Substitutions in a minibinder against an ArsR/SmtB family metalloregulator

The target was an ArsR/SmtB family transcription factor from Actinomycetes, possibly a single domain of the full protein. Its site was largely helical and combined a hydrophobic surface with polar and charged residues, many of them arginines.

Target sequence: MFAALAHRSRRDILRHLRSRDFVRAGDIGDALGIGPSTLSGHLRMLRAAGLVETRRRGTEIQYRLQMTVLDEAILLLHGLRPERADAATGPHPTDPRDRPARE

Starting sequence of the 63-residue binder: SEEERIERKLRRNLRIRRRALLALRDFGPINPEAREILEDILPIFEDAIAIYRRALRRIRAAR

Computed backbone of the complex, before any changes:
């Protein structure tokens, strides 16, 4: 989830989709100045994270923001405060900010 | 009803915005990446709130 949000272009895409219904990929690329192959990669990552939903209209795919998933991302960030030790209970605490040595 | 649906969406977005603002206050000074993310997505919820408030005003005026 947070990896999908860590790239500025993907956040720009989500902001572009705000308050809109389904939008064509080409229109997103035109509005943001993102080339088709780069945009396709970003949209794939956003879809895989559930941050956008898709709808097929003929031969094209259209995208819409999933507000519920974005809310969940904020809840997870906020919840990490009381459970930072639990966040470190994964296989290894390799978060760059938590590494004892230089990143 | 449509009014009830919009009221629920408005309340949810107000709650999300509040959480995002608290997270920005608490983590923003100590985590620049979280600050950047929160600042970039906050307008999404502010726009939704404005839209739902306007829609409710229209529905209530038409009753």
């Amino acid at each position: 989830m947070f990896a999908a949000l860590a790239h500025r272009s993907r956040r720009d895409i989500l902001r572009h989709l705000r308050s809109r219904d389904f939008v064509r990929a080409g229109d997103i690329g035109d509005a943001l100045g993102i080339g088709p192959s780069t945009l396709s990669g970003h949209l794939r990552m956003l879809r895989a994270a559930g941050l956008v939903e898709t709808r097929r209209r003929g031969t094209e795919i259209q995208y819409r923001l999933q507000m519920t998933v974005l809310d969940e991302a904020i809840l997870l960030l906020h919840g990490l405060r009381p459970e930072r030790a639990d966040a470190a209970t994964g296989p290894h605490p390799t978060d760059p900010r938590d590494r004892p040595a230089r990143e | 009803s449509e009014e009830e649906r919009i009221e629920r969406k408005l309340r949810r977005n107000l709650r999300i915005r509040r959480r995002a603002l608290l997270a920005l206050r608490d983590f923003g000074p100590i985590n620049p990446e979280a600050r950047e993310i929160l600042e970039d997505i906050l307008p999404i919820f502010e726009d939704a709130i404005a839209i739902y408030r306007r829609a409710l005003r229209r529905i209530r005026a038409a009753r």

Binder helix 1 initially lay along target D71, I74, L75, H78 and R81. Helix 2 met target hydrophobic residues, including L5, L14, M67 and L70, and formed salt bridges with target R11, R15 and R18. All structures were computed, so every effect on binding is a prediction rather than a measurement. Each candidate was built on and compared with the parent sequence, meaning the best design up to that point.

1. With I16T+D47E, predicted binding came out about equal to that of the parent sequence, which was retained. In helix 1, threonine stayed against target D71, as isoleucine had, and added a hydrogen bond to it. In helix 2, glutamate preserved the salt bridge to target R18. Both positions kept their partners, which may explain the unchanged outcome.

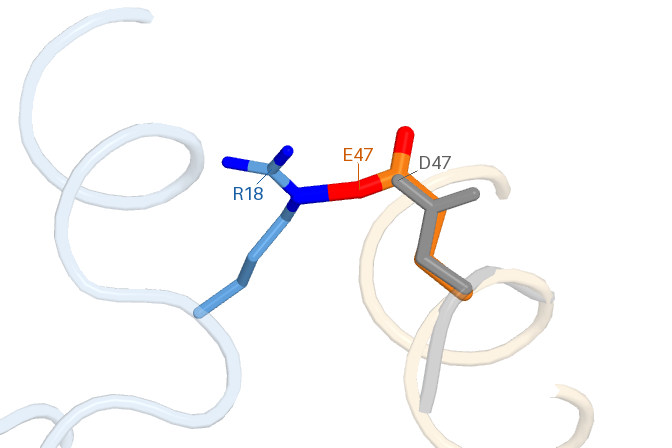
D47E beside target R18, with the old binder overlaid on the new pose (old side chain gray, new side chain orange, target residues blue). These views use one predicted model apiece and draw its polar contacts as dashes; a bond that most other predictions lack is treated as absent in the text.

2. The A48N variant, set against the parent sequence, was predicted to be a far stronger binder. The helix 2 alanine had only grazed target S19 and M67, whereas asparagine hydrogen-bonded to the backbone and side chain of S19. Anchoring this loop apparently outweighed the loss of a salt bridge between binder D40 and target R15. A48N was carried forward.

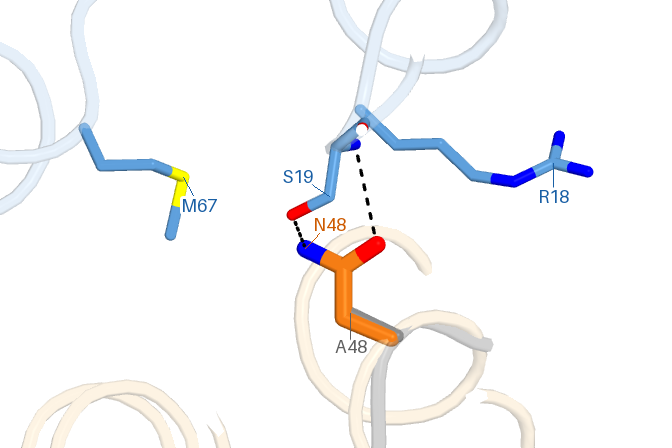
A48N with target R18, S19 and M67, the old binder overlaid on the new pose.

3. I51M in the binder gave a poorer predicted binder than the parent sequence and was discarded. Isoleucine, in helix 2, had made marginal contact with target R18, while methionine rested against target S19. Binder R12 also lost contact with target M67. The new contact may not have repaid the cost of ordering a more flexible side chain.

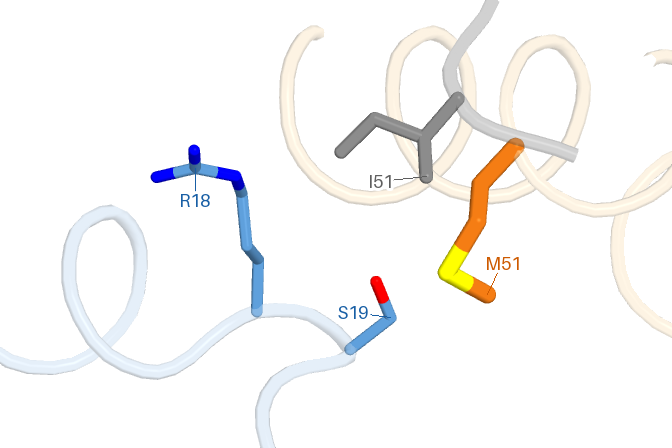
I51M with target R18 and S19.

4. With R19H+A20T, predicted binding came out far stronger than for the parent sequence. In helix 1, histidine replaced the salt bridge to target D71 with a hydrogen bond and remained against target L75. Threonine touched target I74 less than alanine had. Binder D26 and A34 gained contacts with target H78 and L77, respectively, while other contacts were lost. The helices may have settled more favorably, but neither substitution could be credited alone. Both were carried forward.

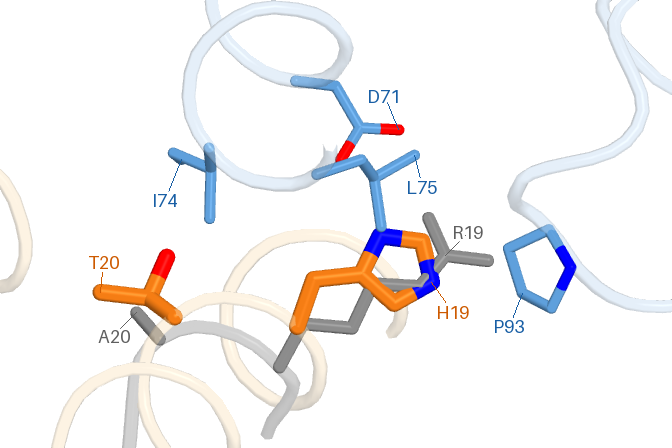
R19H+A20T with target D71, I74, L75 and P93.

5. The D47E variant was modeled as roughly equivalent to the parent sequence and was not adopted. Aspartate had scarcely reached target R18, whereas the longer glutamate formed salt bridges with target R15 and R18. Binder D26, meanwhile, lost its packing against target R81. Surface ion pairs compete with water, which may have limited their benefit.

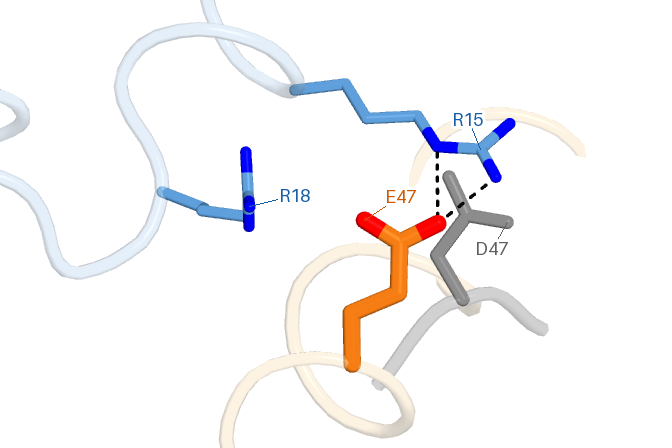
D47E with target R15 and R18.

6. D26E in the binder was expected to bind more poorly than the parent sequence and was dropped. The helix 1 aspartate had lain against target H78 and R81, hydrogen-bonding to the histidine. Glutamate gave up H78 and formed a salt bridge with R81, suggesting that the hydrogen bond of the shorter acid was worth more.

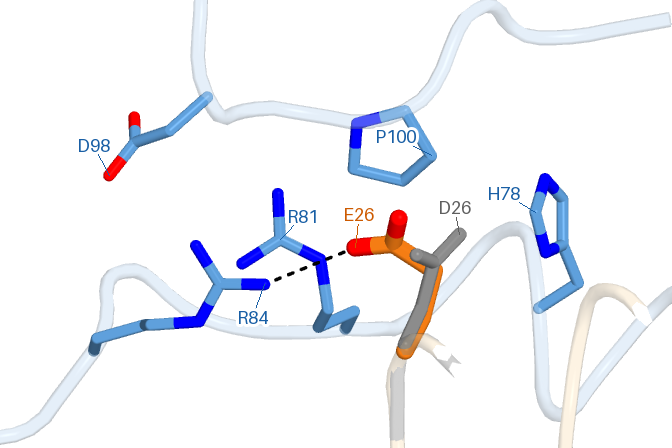
D26E with target residues including H78, R81 and R84, the old binder overlaid on the new pose.

7. With I41E, predicted binding came out far weaker than for the parent sequence, which was kept. The helix 2 isoleucine had rested on target I74, but the variant could not be placed reliably, leaving its contacts unknown. Burying a carboxylate against this hydrophobic surface was probably too costly.

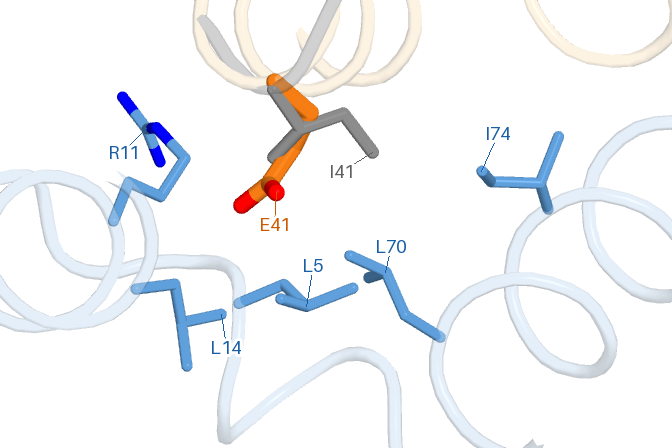
I41E with target L5, R11, L14, L70 and I74, the variant overlaid on the earlier pose.

8. The R12L variant, compared with the parent sequence, was an approximately equivalent binder in the prediction and was not adopted. Arginine, in helix 1, had contacted target M67, and leucine contacted target T68 instead. Binder R15 gained a salt bridge to target D71, and binder I44 met target M67, possibly compensating for the missing arginine.

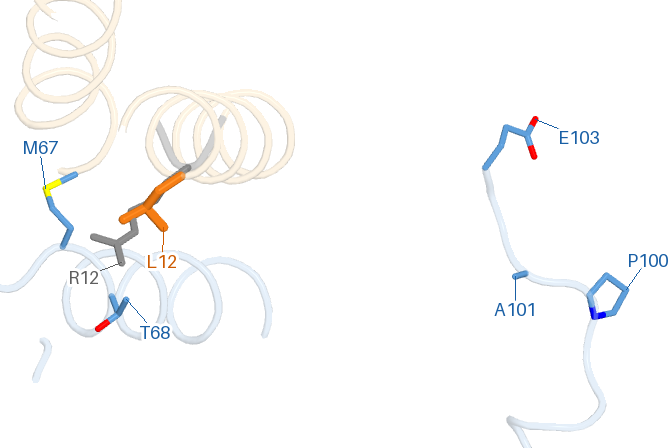
R12L with target residues including M67 and T68.

9. I16W in the binder yielded a far poorer predicted binder than the parent sequence and was rejected. Tryptophan kept the contacts of isoleucine with target M67 and D71 and added a hydrogen bond to D71, so the local contacts did not explain the decline. Since threonine had been tolerated in candidate 1, excess bulk was a plausible cause.

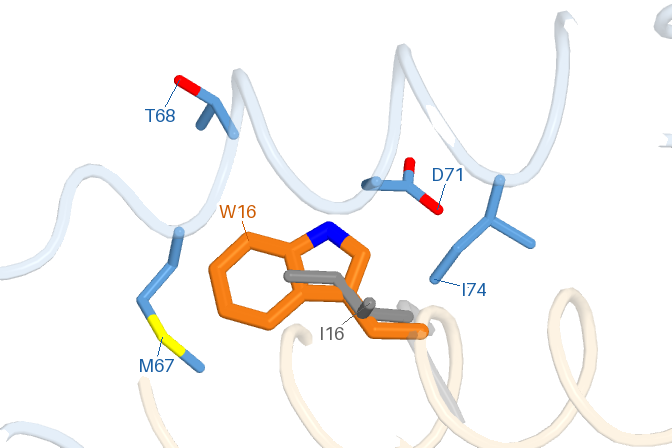
I16W with target M67, T68, D71 and I74.

10. With L38I, computed binding was far weaker than for the parent sequence, which remained in place. The helix 2 leucine had spanned target I74 and L77, whereas isoleucine reached only L77, and binder A34 lost contact with that residue. The two side chains are isomers, so branching nearer the backbone probably spoiled the fit.

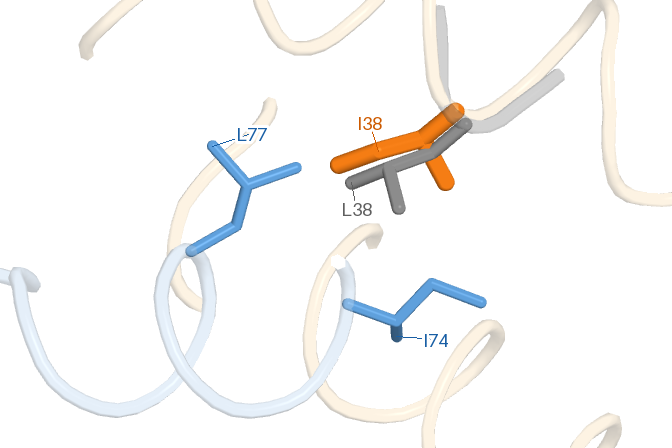
L38I with target I74 and L77.

11. The R12H+L22S variant was predicted to be a weaker binder than the parent sequence and was set aside. Histidine only skimmed target M67 and T68, where arginine had lain against M67. Position 22 of helix 1 hardly engaged target H78 before or after, and binder N48 lost contact with target R18. Looser packing may have contributed, but the two effects were not separated.

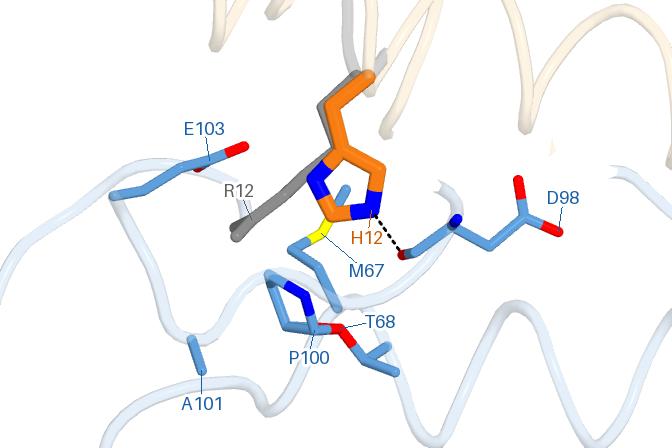
R12H with target residues including M67 and T68.

12. I41L+D47E in the binder produced a better predicted binder than the parent sequence. Leucine reached target L5 and L70 as well as I74, the partner of isoleucine. Glutamate formed salt bridges with target R15 and R18 that aspartate had lacked, and binder D40 gained one with target R8. Because D47E alone had been neutral on the same parent, fuller hydrophobic packing by leucine was the likelier cause, although cooperation remained possible. Both were carried forward.

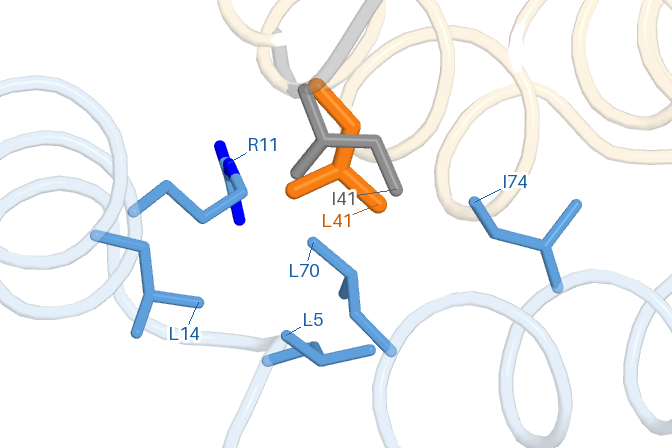
I41L with target L5, R11, L14, L70 and I74.

13. With R12H+A23L, predicted binding came out far weaker than for the parent sequence, and neither substitution was kept. Position 12 shifted from target M67 to a hydrogen bond with target D71. In helix 1, leucine touched target L77 and R81 in addition to H78, which alanine had contacted. Hydrogen bonds from binder H19 to target D71 and binder D26 to target H78 disappeared, although H19 gained one to H78. Crowding by leucine or competition for D71 could have been responsible.

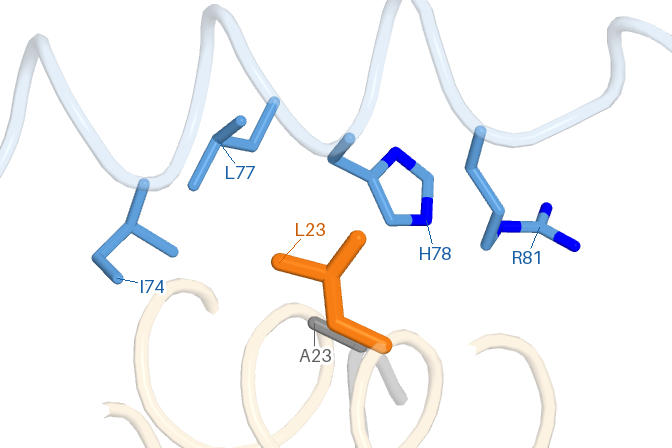
A23L with target I74, L77, H78 and R81.

14. The A23S+P43E variant, set against the parent sequence, was modeled as a far weaker binder and was discarded. Serine, like alanine, contacted target H78. In helix 2, glutamate kept the contact of proline with target R15 and added a salt bridge. Binder A34 lost target L77, and binder D40 lost its salt bridge with target R8. These changes did not clearly account for so large a decline or identify the substitution responsible.

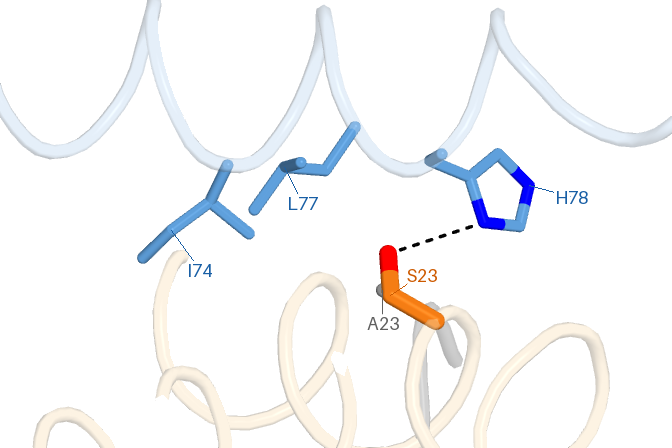
A23S with target I74, L77 and H78.

15. L22E in the binder was predicted to be on par with the parent sequence, which was retained. Leucine and glutamate each merely brushed target H78, and no other contacts changed. Position 22 appeared peripheral enough to accept a charge.

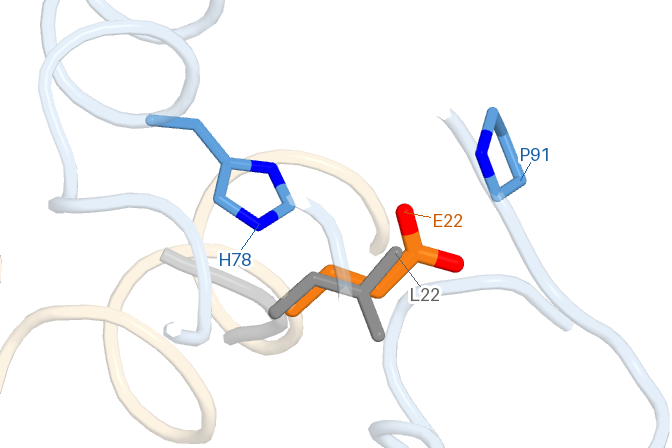
L22E with target H78 and P91.

16. With F27V, predicted binding came out stronger than for the parent sequence. The helix 1 phenylalanine had contacted target L77, L80 and R81, and valine kept the latter two while exchanging L77 for H78. Although binder A34 also lost target L77, the smaller side chain may have fitted better where the target helix gave way to a loop. F27V was carried forward.

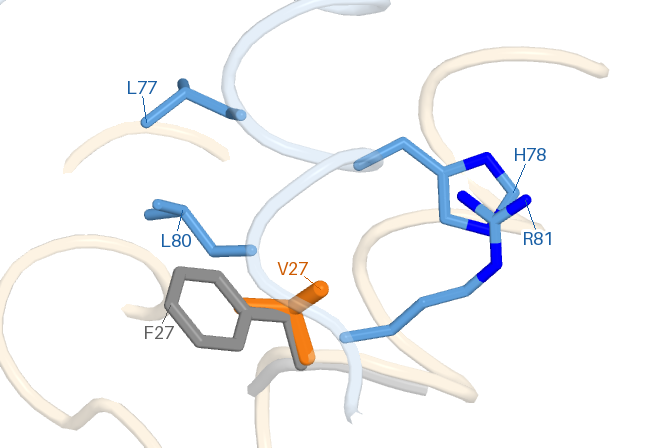
F27V with target L77, H78, L80 and R81.

17. The A23E+I37G variant was a far weaker predicted binder than the parent sequence and was rejected. Alanine had rested against target H78, and the helix 2 isoleucine against target L5 and R11. No dependable model of the new complex emerged. Glutamate may have introduced charge into a tight space, while glycine removed a hydrophobic side chain and may have destabilized the helix.

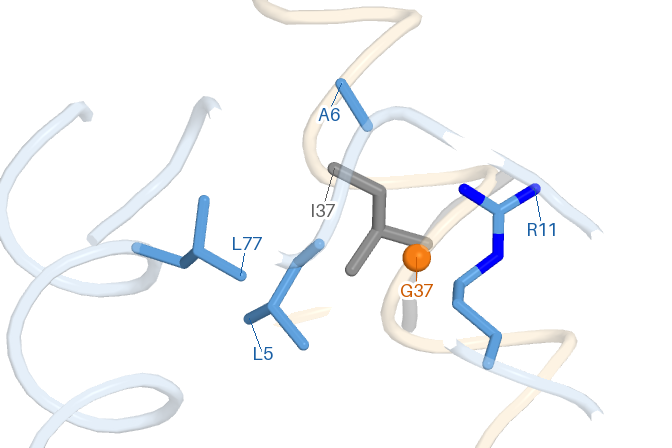
I37G with target L5, A6, R11 and L77, the variant overlaid on the earlier pose.

18. Y52Q in the binder left expected binding about level with the parent sequence and was not adopted. The helix 2 tyrosine had only lightly touched target S19, and glutamine made no persistent target contact, consistent with a position at the margin of the interface.

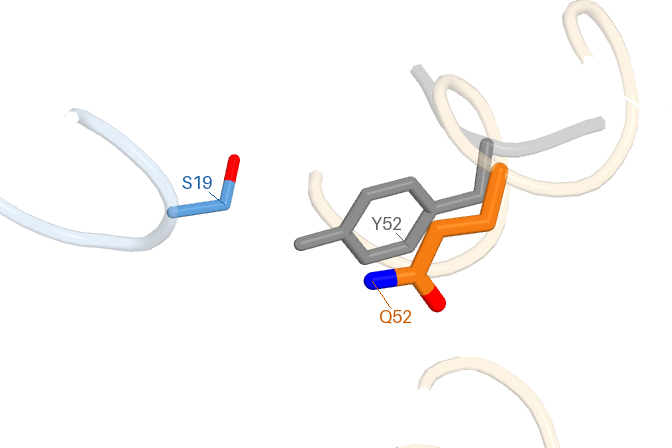
Y52Q with target S19.

The best design overall was candidate 16, which carried R19H+A20T+F27V+I41L+D47E+A48N. It was predicted to bind far more strongly than the starting design, and its interface was modeled with confidence.

Final sequence: SEEERIERKLRRNLRIRRHTLLALRDVGPINPEAREILEDLLPIFEENIAIYRRALRRIRAAR

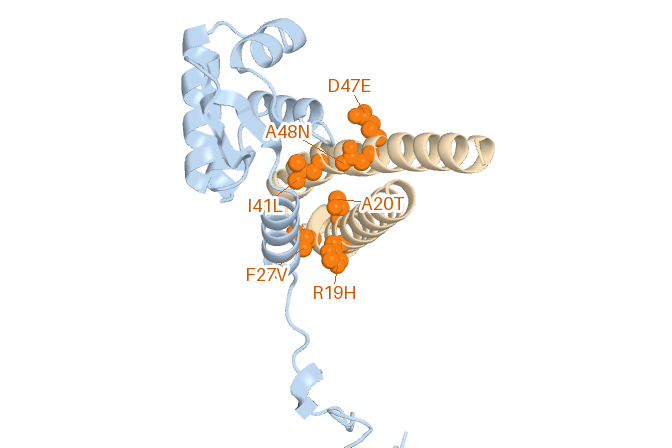
The final complex, with the target pale blue, the binder pale orange and side chains that differ from the start as orange spheres.

Taken together, the predictions favored a closely fitted hydrophobic center on binder helix 2, with I37, L38, L41, I44 and F45 covering target L5, L14, M67, L70, I74 and L77. Leucine was preferred to isoleucine at position 38 and probably at 41. On helix 1, they favored modest size at 16 and valine over phenylalanine at 27. Alanine appeared safest at 23, although every replacement there came with a second substitution.

Around this center, the predictions favored short hydrogen-bonding side chains: binder N48 for target S19, binder D26 for target H78, and binder H19, introduced together with T20, for target D71. Binder acids at 36, 40 and 47 complemented the target arginines, but additional salt bridges did not reliably improve predicted binding. Binder positions 12, 22 and 52 tolerated the single substitutions examined. The models argued against a charge at 41, a bulky ring at 16, beta branching at 38, a longer acid at 26 and methionine at 51.